Side-chain substitutions in a minibinder against a myxococcal response regulator

The target is a response regulator receiver protein from Myxococcia, possibly a single domain of it.

Target sequence: MKSHRVLIVEDDLEIRESLLEILEDQGYEAVGAENGLEALDRLRGPGPQPCLIFLDLMMPRMDGRAFRQEQLRTPELASIPVVVISAFRDLTPIAQEMKAVGLLEKPFQLQEFVSITRRHCPEVTASH

Starting binder sequence: DRRRRARRLLRRFRRLRLPFLRLVQQFKRRGRPPFRRFYRGVAEIVREHGVPIDDPDVFRRVARRFFAYVLFGGPDPFALQ

Predicted complex (target, then binder):
């Protein structure tokens, strides 16, 4: 059974809060981390594993590359899919090296962000 | 719940589609203003058009949704349903 939790790893407060709100409006449980260390703490903490991680590569304390290397090294975390977020250029080779399932180039369309989430996460249903 | 209330408020805001889209475009041209300034603009539009706001937390969430379109792209904040 897959969770409806999505992790956003992004150091910019305004970007992070806005993406969290979009996901929550779509019915997902959205969780934020402002750097790679906080992201690892969230992944090792209680609760279900996220169905998807959105990862910004440019972060001050632990960059996205370092986070992904540690995730891949950790068997219980390695299978969680990661979409890479990029601000400046085509990072296709880096995304392939990191085994990302997708790449979002800033500024991306919000429909793309929602579509990728739906592709990797369970459909959100209203009742039970 | 809050999601349901947010969607009801967004339906009320459909009458204000043009002012809200104009506000989003204005803020896109300014680079990256803080959410607080954008929030003030949304509140002004709502006040000018007499739309009641019952829950400030729900209102802030809807404003944040529109602000996502300032930071990112998309044709219509109302279409992401």
């Amino acid at each position: 059974m897959k969770s409806h939790r999505v992790l956003i790893v992004e150091d910019d407060l305004e970007i992070r809060e806005s993406l969290l709100e979009i996901l929550e409006d779509q019915g997902y449980e959205a969780v934020g981390a402002e750097n790679g260390l906080e992201a690892l703490d969230r992944l090792r903490g209680p609760g279900p594993q996220p169905c998807l991680i959105f990862l910004d590569l440019m972060m001050p304390r632990m960059d996205g590359r370092a986070f992904r290397q540690e995730q891949l090294r950790t068997p219980e975390l390695a299978s969680i899919p990661v979409v890479v977020i990029s601000a400046f250029r085509d990072l296709t080779p880096i995304a392939q090296e990191m085994k990302a399932v997708g790449l979002l180039e800033k500024p991306f369309q919000l429909q793309e962000f929602v579509s990728i989430t739906r592709r990797h996460c369970p459909e959100v249903t209203a009742s039970h | 719940d809050r999601r349901r209330r947010a969607r009801r408020l967004l339906r009320r805001f459909r009458r204000l589609r043009l002012p809200f889209l104009r506000l989003v475009q204005q803020f896109k041209r300014r680079g990256r203003p803080p959410f607080r300034r954008f929030y003030r603009g949304v509140a002004e539009i709502v006040r000018e058009h007499g739309v009641p706001i019952d829950d400030p937390d729900v209102f802030r969430r809807v404003a944040r949704r529109f602000f996502a379109y300032v930071l990112f792209g998309g044709p219509d904040p109302f279409a992401l349903q």

All structures and binding outcomes described here are computed predictions, not measurements.

The first mutant is Arg3→Glu + Arg65→Ala + Gln81→Asn, and its predicted affinity falls sharply. In the starting binder, Arg3 in helix 1 lies against target Asp25 and Gly27 and hydrogen-bonds to the backbone of Glu24, Arg65 in helix 4 forms a salt bridge with Asp25, and Gln81 only grazes Gln26. The mutant cannot be placed reliably. Removing two positive charges and adding a negative one plausibly suits this acidic surface poorly, although the mutations are not separated.

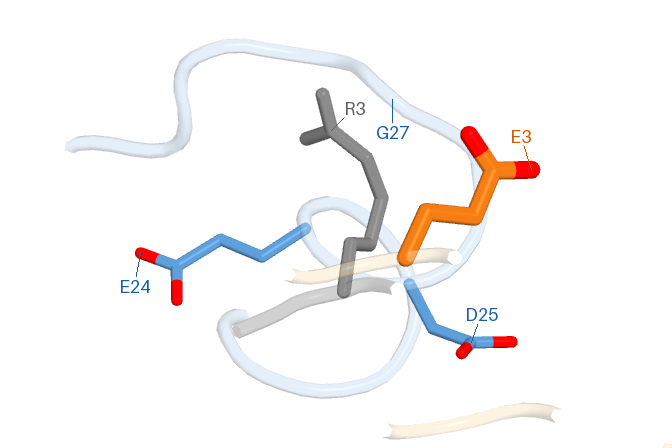
Arg3→Glu overlaid on the parent pose beside target Glu24, Asp25 and Gly27, with the old side chain gray, the new one orange and target residues blue. Throughout, dashed lines are the polar contacts of just the one model drawn; some don't hold up in repeat predictions, and the text doesn't count them.

Phe35→Asn, in helix 3, has a strongly negative predicted effect. Phe35 hydrogen-bonds to target Glu14 through its backbone, which asparagine could also do, so that contact does not explain why the binding mode becomes uncertain. The ring may support the binder's own fold.

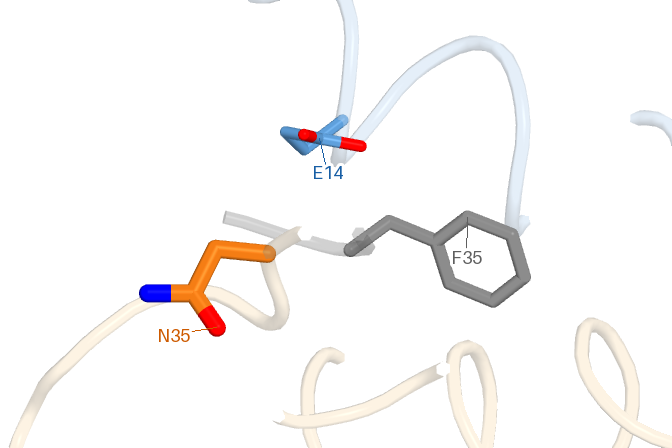
Phe35→Asn overlaid on the parent pose near target Glu14.

With Phe67→Ile + Phe72→Met, predicted affinity decreases. Phe67, in helix 4, rests against target Glu14, while Phe72, in the following loop, sits among Ile15, Leu19, Phe108 and Leu110. Both replacements are hydrophobic but lack a flat ring, and no dependable complex emerges. Either could be responsible.

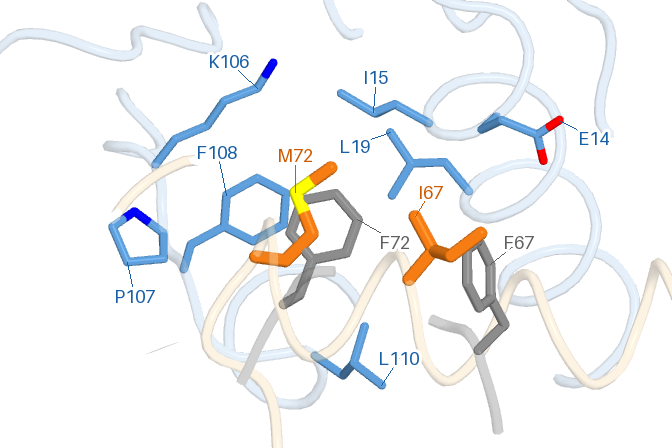
Phe67→Ile + Phe72→Met with target Glu14, Ile15, Leu19, Phe108 and Leu110.

The Leu80→Val mutant is less likely to bind, by the model. From the binder's terminal loop, Leu80 reaches target Ile22, Gln111 and Val114. Valine is one carbon shorter and probably covers this patch less well, though its position is too uncertain to confirm this.

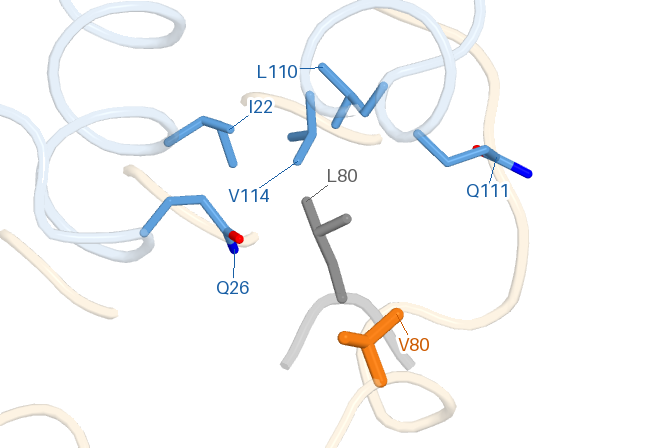
Leu80→Val with target Ile22, Gln111 and Val114.

For Arg64→Tyr + Phe67→Tyr, both in helix 4, predicted affinity rises greatly. Arg64 forms a salt bridge with target Glu14 and lies along Glu17, Ser18 and Glu21. Tyr64 gives up the bridge, stays against Glu17 and Ser18, and hydrogen-bonds to Ser18 through its backbone. Tyr67 keeps the contact with Glu14 and adds a hydrogen bond, which phenylalanine's ring cannot make. Nearby, binder Phe35 closes on Glu14 as Leu71 leaves it, and Ala68 meets Ser18. Close fit and hydrogen bonding seem to outweigh the lost charge pair, but the credit is shared. This mutant becomes the parent sequence.

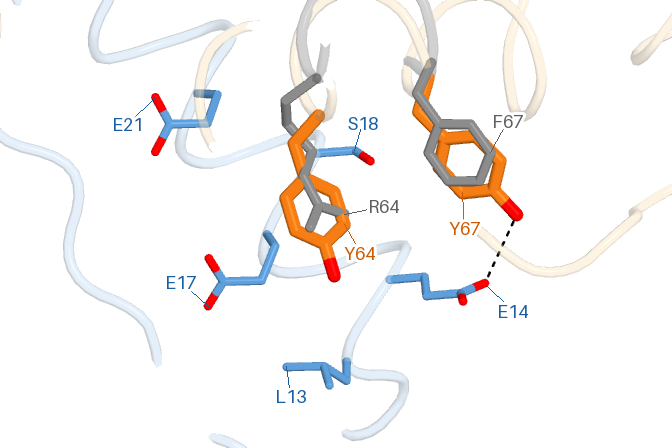
Arg64→Tyr + Phe67→Tyr with target Glu14, Glu17, Ser18 and Glu21.

Leu10→Tyr + Arg65→His lowers predicted affinity substantially. Leu10, in helix 1, has only a glancing contact with target Asp25, whereas Arg65 lies against that residue and pairs with its charge. A shorter, mostly neutral histidine may not replace this interaction, or the added tyrosine may crowd the helix. The mutant's orientation is too uncertain to decide.

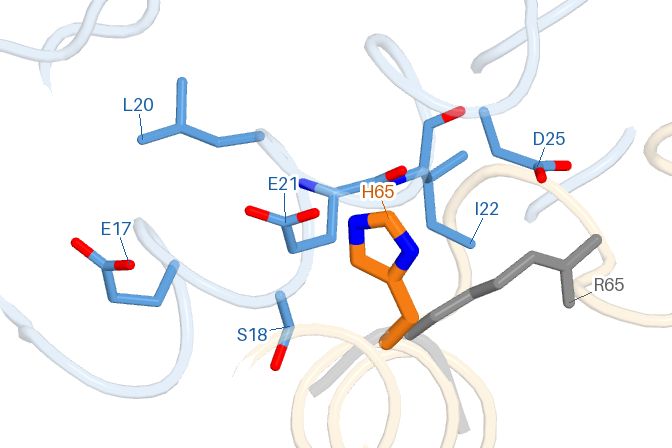
Arg65→His overlaid on the parent pose near target Glu21, Ile22 and Asp25.

The predicted effect of Arg3→Leu + Leu80→Val is negative. In the parent sequence, Arg3 makes a salt bridge with target Glu24, touches Gly27 and hydrogen-bonds to the backbone of Tyr28. Leu3 merely brushes Glu24. Val80 keeps none of leucine's steady contacts, consistent with its being too short, and the backbone hydrogen bond between binder Gly73 and target Phe108 also disappears.

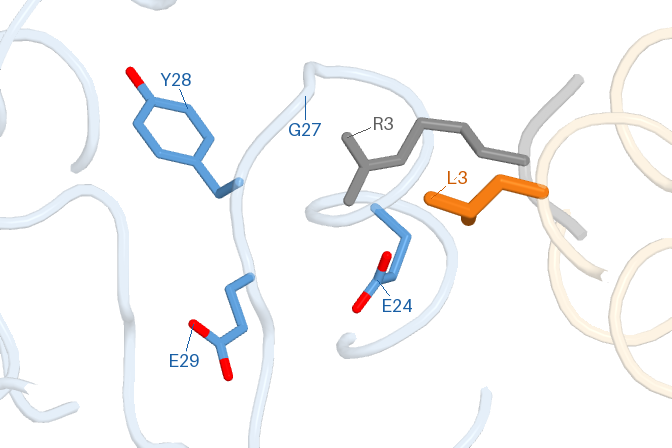
Arg3→Leu with target Glu24, Gly27, Tyr28 and Glu29.

Predicted affinity also falls with Pro34→His. Both residues make only marginal contact with target Glu14, so the interface offers no explanation. Proline's rigidity may help shape this binder loop.

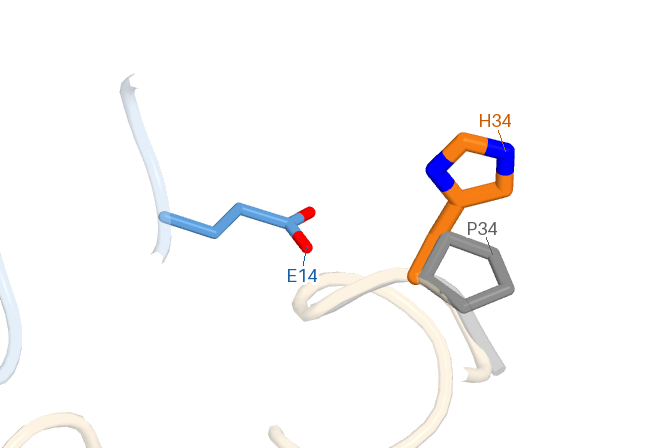
Pro34→His beside target Glu14.

Phe72→Trp makes the binder much less likely to bind, by the model. Phenylalanine occupies the hydrophobic site formed by target Ile15, Leu19, Phe108 and Leu110, and with tryptophan the model finds no convincing arrangement. The double ring is probably too large, suggesting that shape matters here as well as hydrophobicity.

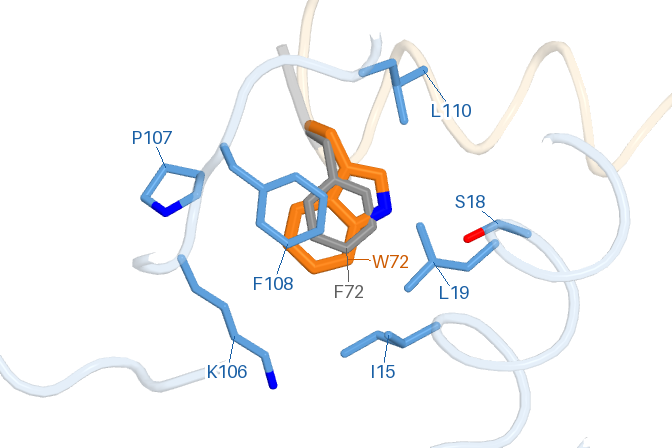
Phe72→Trp among target Ile15, Leu19, Phe108 and Leu110.

Tyr64→His brings a large decrease in predicted affinity. Histidine still touches target Glu17 and reaches Glu21, but a side-chain hydrogen bond to Ser18 replaces tyrosine's close contact and backbone bond there. Binder Arg7 also gains a bond to the backbone of target Asp25. These new contacts evidently do not compensate, perhaps because the smaller ring covers the target helix less well.

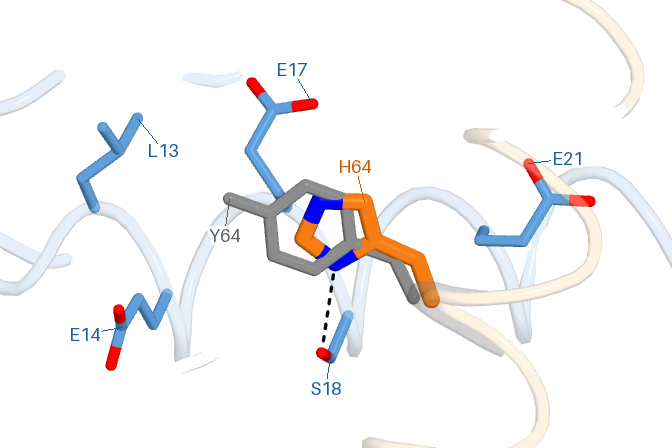
Tyr64→His with target Glu17, Ser18 and Glu21.

Lys28→Arg + Pro34→Asp + Arg65→Tyr leaves predicted affinity essentially unchanged. Position 28, in helix 2, stays clear of the target, and Asp34 loses proline's faint contact with Glu14. Tyr65 exchanges the salt bridge to Asp25 for a broader contact across Glu21, Ile22 and Asp25. Binder Arg7 gains a hydrogen bond to the Glu24 backbone, while Gly73 loses its backbone bonds to Phe108 and Leu110. Gains and losses may cancel, and the parent sequence is retained.

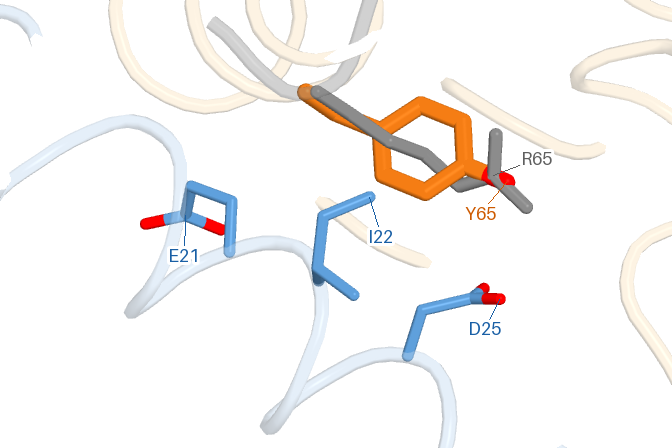
Arg65→Tyr with target Glu21, Ile22 and Asp25.

With Arg3→Gln + Leu80→Pro, predicted affinity falls steeply and the complex is poorly defined. Glutamine cannot form arginine's salt bridge with target Glu24. Proline lacks leucine's reach toward Ile22 and Val114, and its constrained backbone may disturb the hydrogen bond from this position to Gln26. Both losses could contribute.

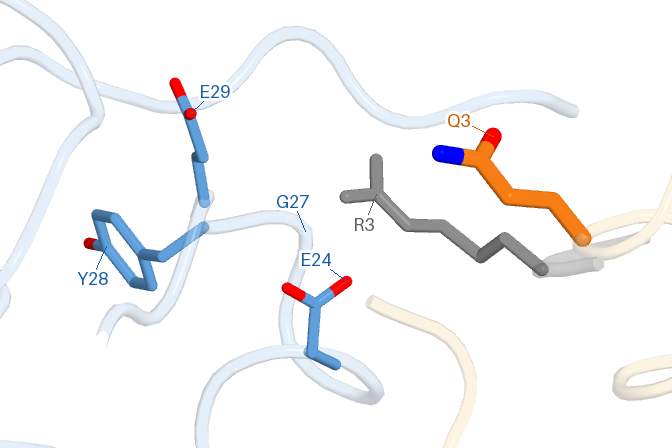
Arg3→Gln overlaid on the parent pose near target Glu24, Gly27, Tyr28 and Glu29.

Tyr64→Ser + Arg65→Lys has a large negative predicted effect. Lys65 reproduces arginine's contact and salt bridge with target Asp25. Ser64 keeps the backbone hydrogen bond to Ser18 but no longer covers Glu17 and Ser18. The missing ring is therefore the likelier cause, in keeping with the histidine mutant, although lysine is not tested alone.

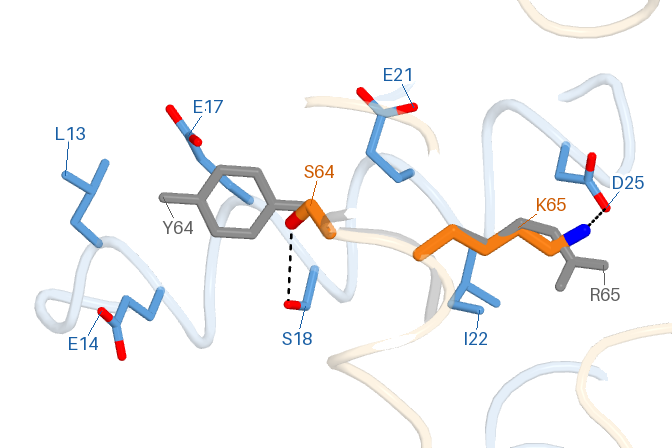
Tyr64→Ser + Arg65→Lys with target Glu17, Ser18 and Asp25.

The Arg32→Met + Tyr64→Phe mutant is far less likely to bind, by the model. Arg32, in a binder loop, forms salt bridges with target Asp12 and Glu14, which neutral methionine cannot do. Phe64 retains the ring that lies over Glu17 and Ser18 but lacks the hydroxyl. No trustworthy structure is available to distinguish the two effects.

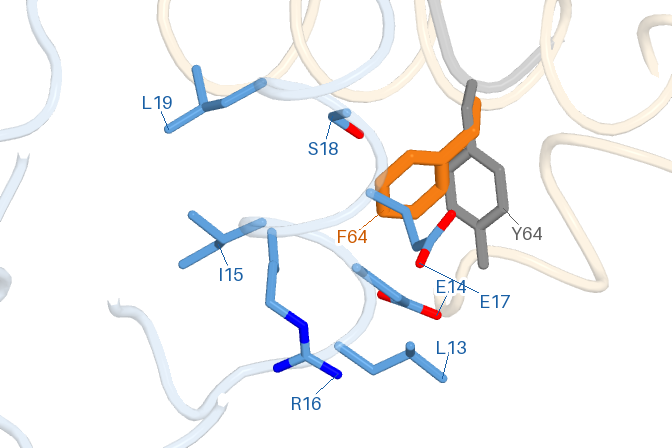
Tyr64→Phe overlaid on the parent pose near target Glu14, Glu17 and Ser18.

For Arg7→Thr + Arg65→Asn + Ala68→Trp, predicted affinity decreases greatly, and the binder's placement is unresolved. Arg7 only skims target Ser127 in the parent sequence, and Asn65 cannot maintain the salt bridge to Asp25. Ala68, in helix 4, fits closely against Ser18, Ile22 and Leu110, where tryptophan would probably clash. Crowding is a plausible cause, but it is not isolated.

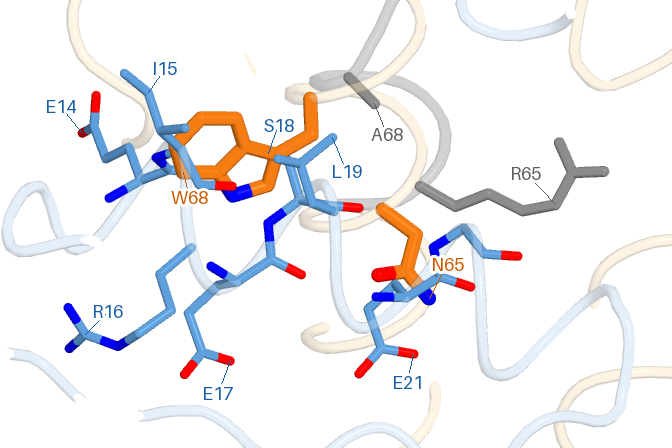
Ala68→Trp + Arg65→Asn overlaid on the parent pose near target Ser18, Glu21 and Ile22.

Arg32→Met on its own causes a large fall in predicted affinity, again without a well-defined complex. The positive charge facing target Asp12 and Glu14 thus appears important in this parent sequence. Because this mutation suffices for a large loss, its earlier pairing with Tyr64→Phe says little about the tyrosine hydroxyl.

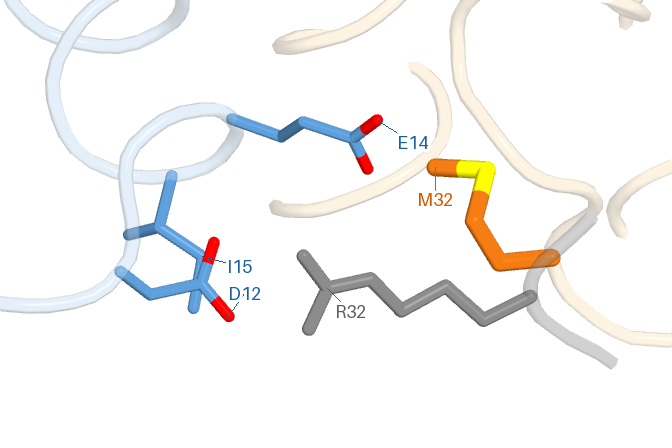
Arg32→Met overlaid on the parent pose near target Asp12, Glu14 and Ile15.

With Phe13→Leu + Glu44→Ala + Pro77→Val, predicted affinity increases. These positions lie in helix 1, helix 3 and the terminal loop, and none holds a steady contact with the target before or after. The one gain is between binder Leu80 and target Leu110. The benefit is presumably indirect, through the binder's shape or charge, and cannot be assigned to one mutation. All three enter the parent sequence.

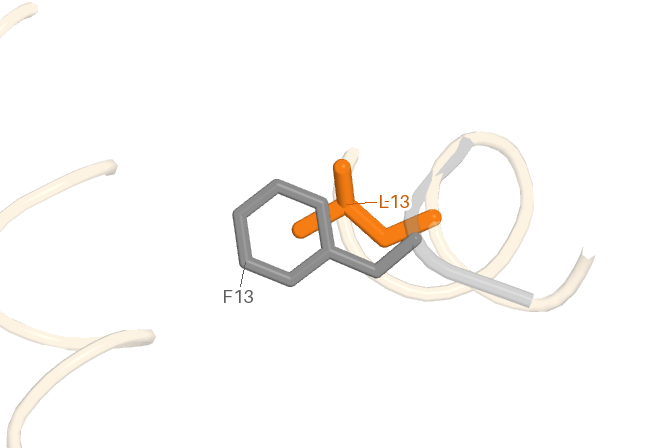
Phe13→Leu, with no target residue close enough to be drawn.

Arg65→Tyr, made alone, has a positive predicted effect and is kept. The salt bridge to target Asp25 again gives way to a ring lying across Glu21, Ile22 and Asp25, and this time Gly73 retains its backbone bonds. Binder Tyr64 gains contact with Glu14, and Arg3 settles against Glu24 while losing its bond to Tyr28. Broad coverage seems more valuable here than charge. The earlier neutral result may reflect the accompanying mutations or the different parent sequence.

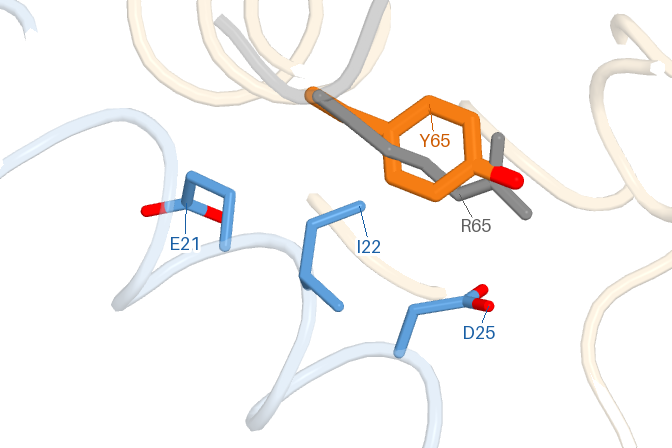
Arg65→Tyr against target Glu21, Ile22 and Asp25.

The best design carries Phe13→Leu + Glu44→Ala + Arg64→Tyr + Arg65→Tyr + Phe67→Tyr + Pro77→Val. Its predicted affinity is far above that of the starting binder, and its interface is modelled with confidence.

Final binder sequence: DRRRRARRLLRRLRRLRLPFLRLVQQFKRRGRPPFRRFYRGVAAIVREHGVPIDDPDVFRRVAYYFYAYVLFGGPDVFALQ

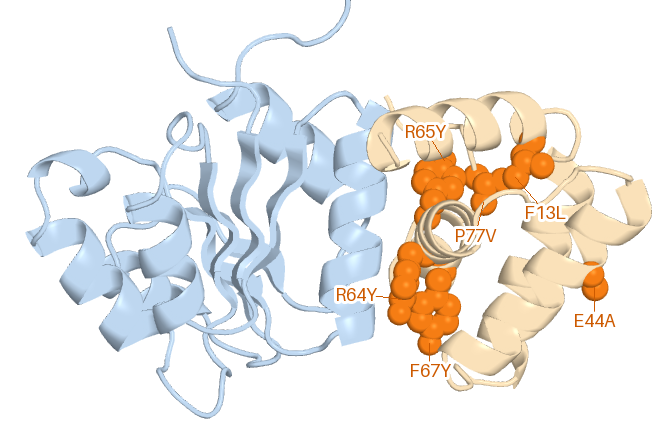
The final complex, with the target pale blue, the binder pale orange and side chains that differ from the start as orange spheres.

The predictions favor a binder that covers the target helix from Glu14 to Asp25 with aromatic rings and fills the adjoining hydrophobic surface. Helix 4 and the following loop carry most of this interface. Tyrosines are favored at binder positions 64 and 65 for broad contact, and at 67 for a hydrogen bond to target Glu14. Position 68 appears to need a small side chain, position 72 a phenylalanine among target Ile15, Leu19, Phe108 and Leu110, and position 80 a leucine long enough to reach Ile22. Gly73 adds backbone hydrogen bonds to Phe108 and Leu110.

Around this core, the predictions favor keeping Phe35, Pro34 and Arg32, although the last has no salt bridge evident in the final model. Arg3 and Arg61 pair with target Glu24 and Glu21, respectively. The changes to avoid, by the model, are smaller polar residues at 64, extra bulk at 72 and probably 68, a shorter side chain at 80, and loss of positive charge at 32 and probably 3.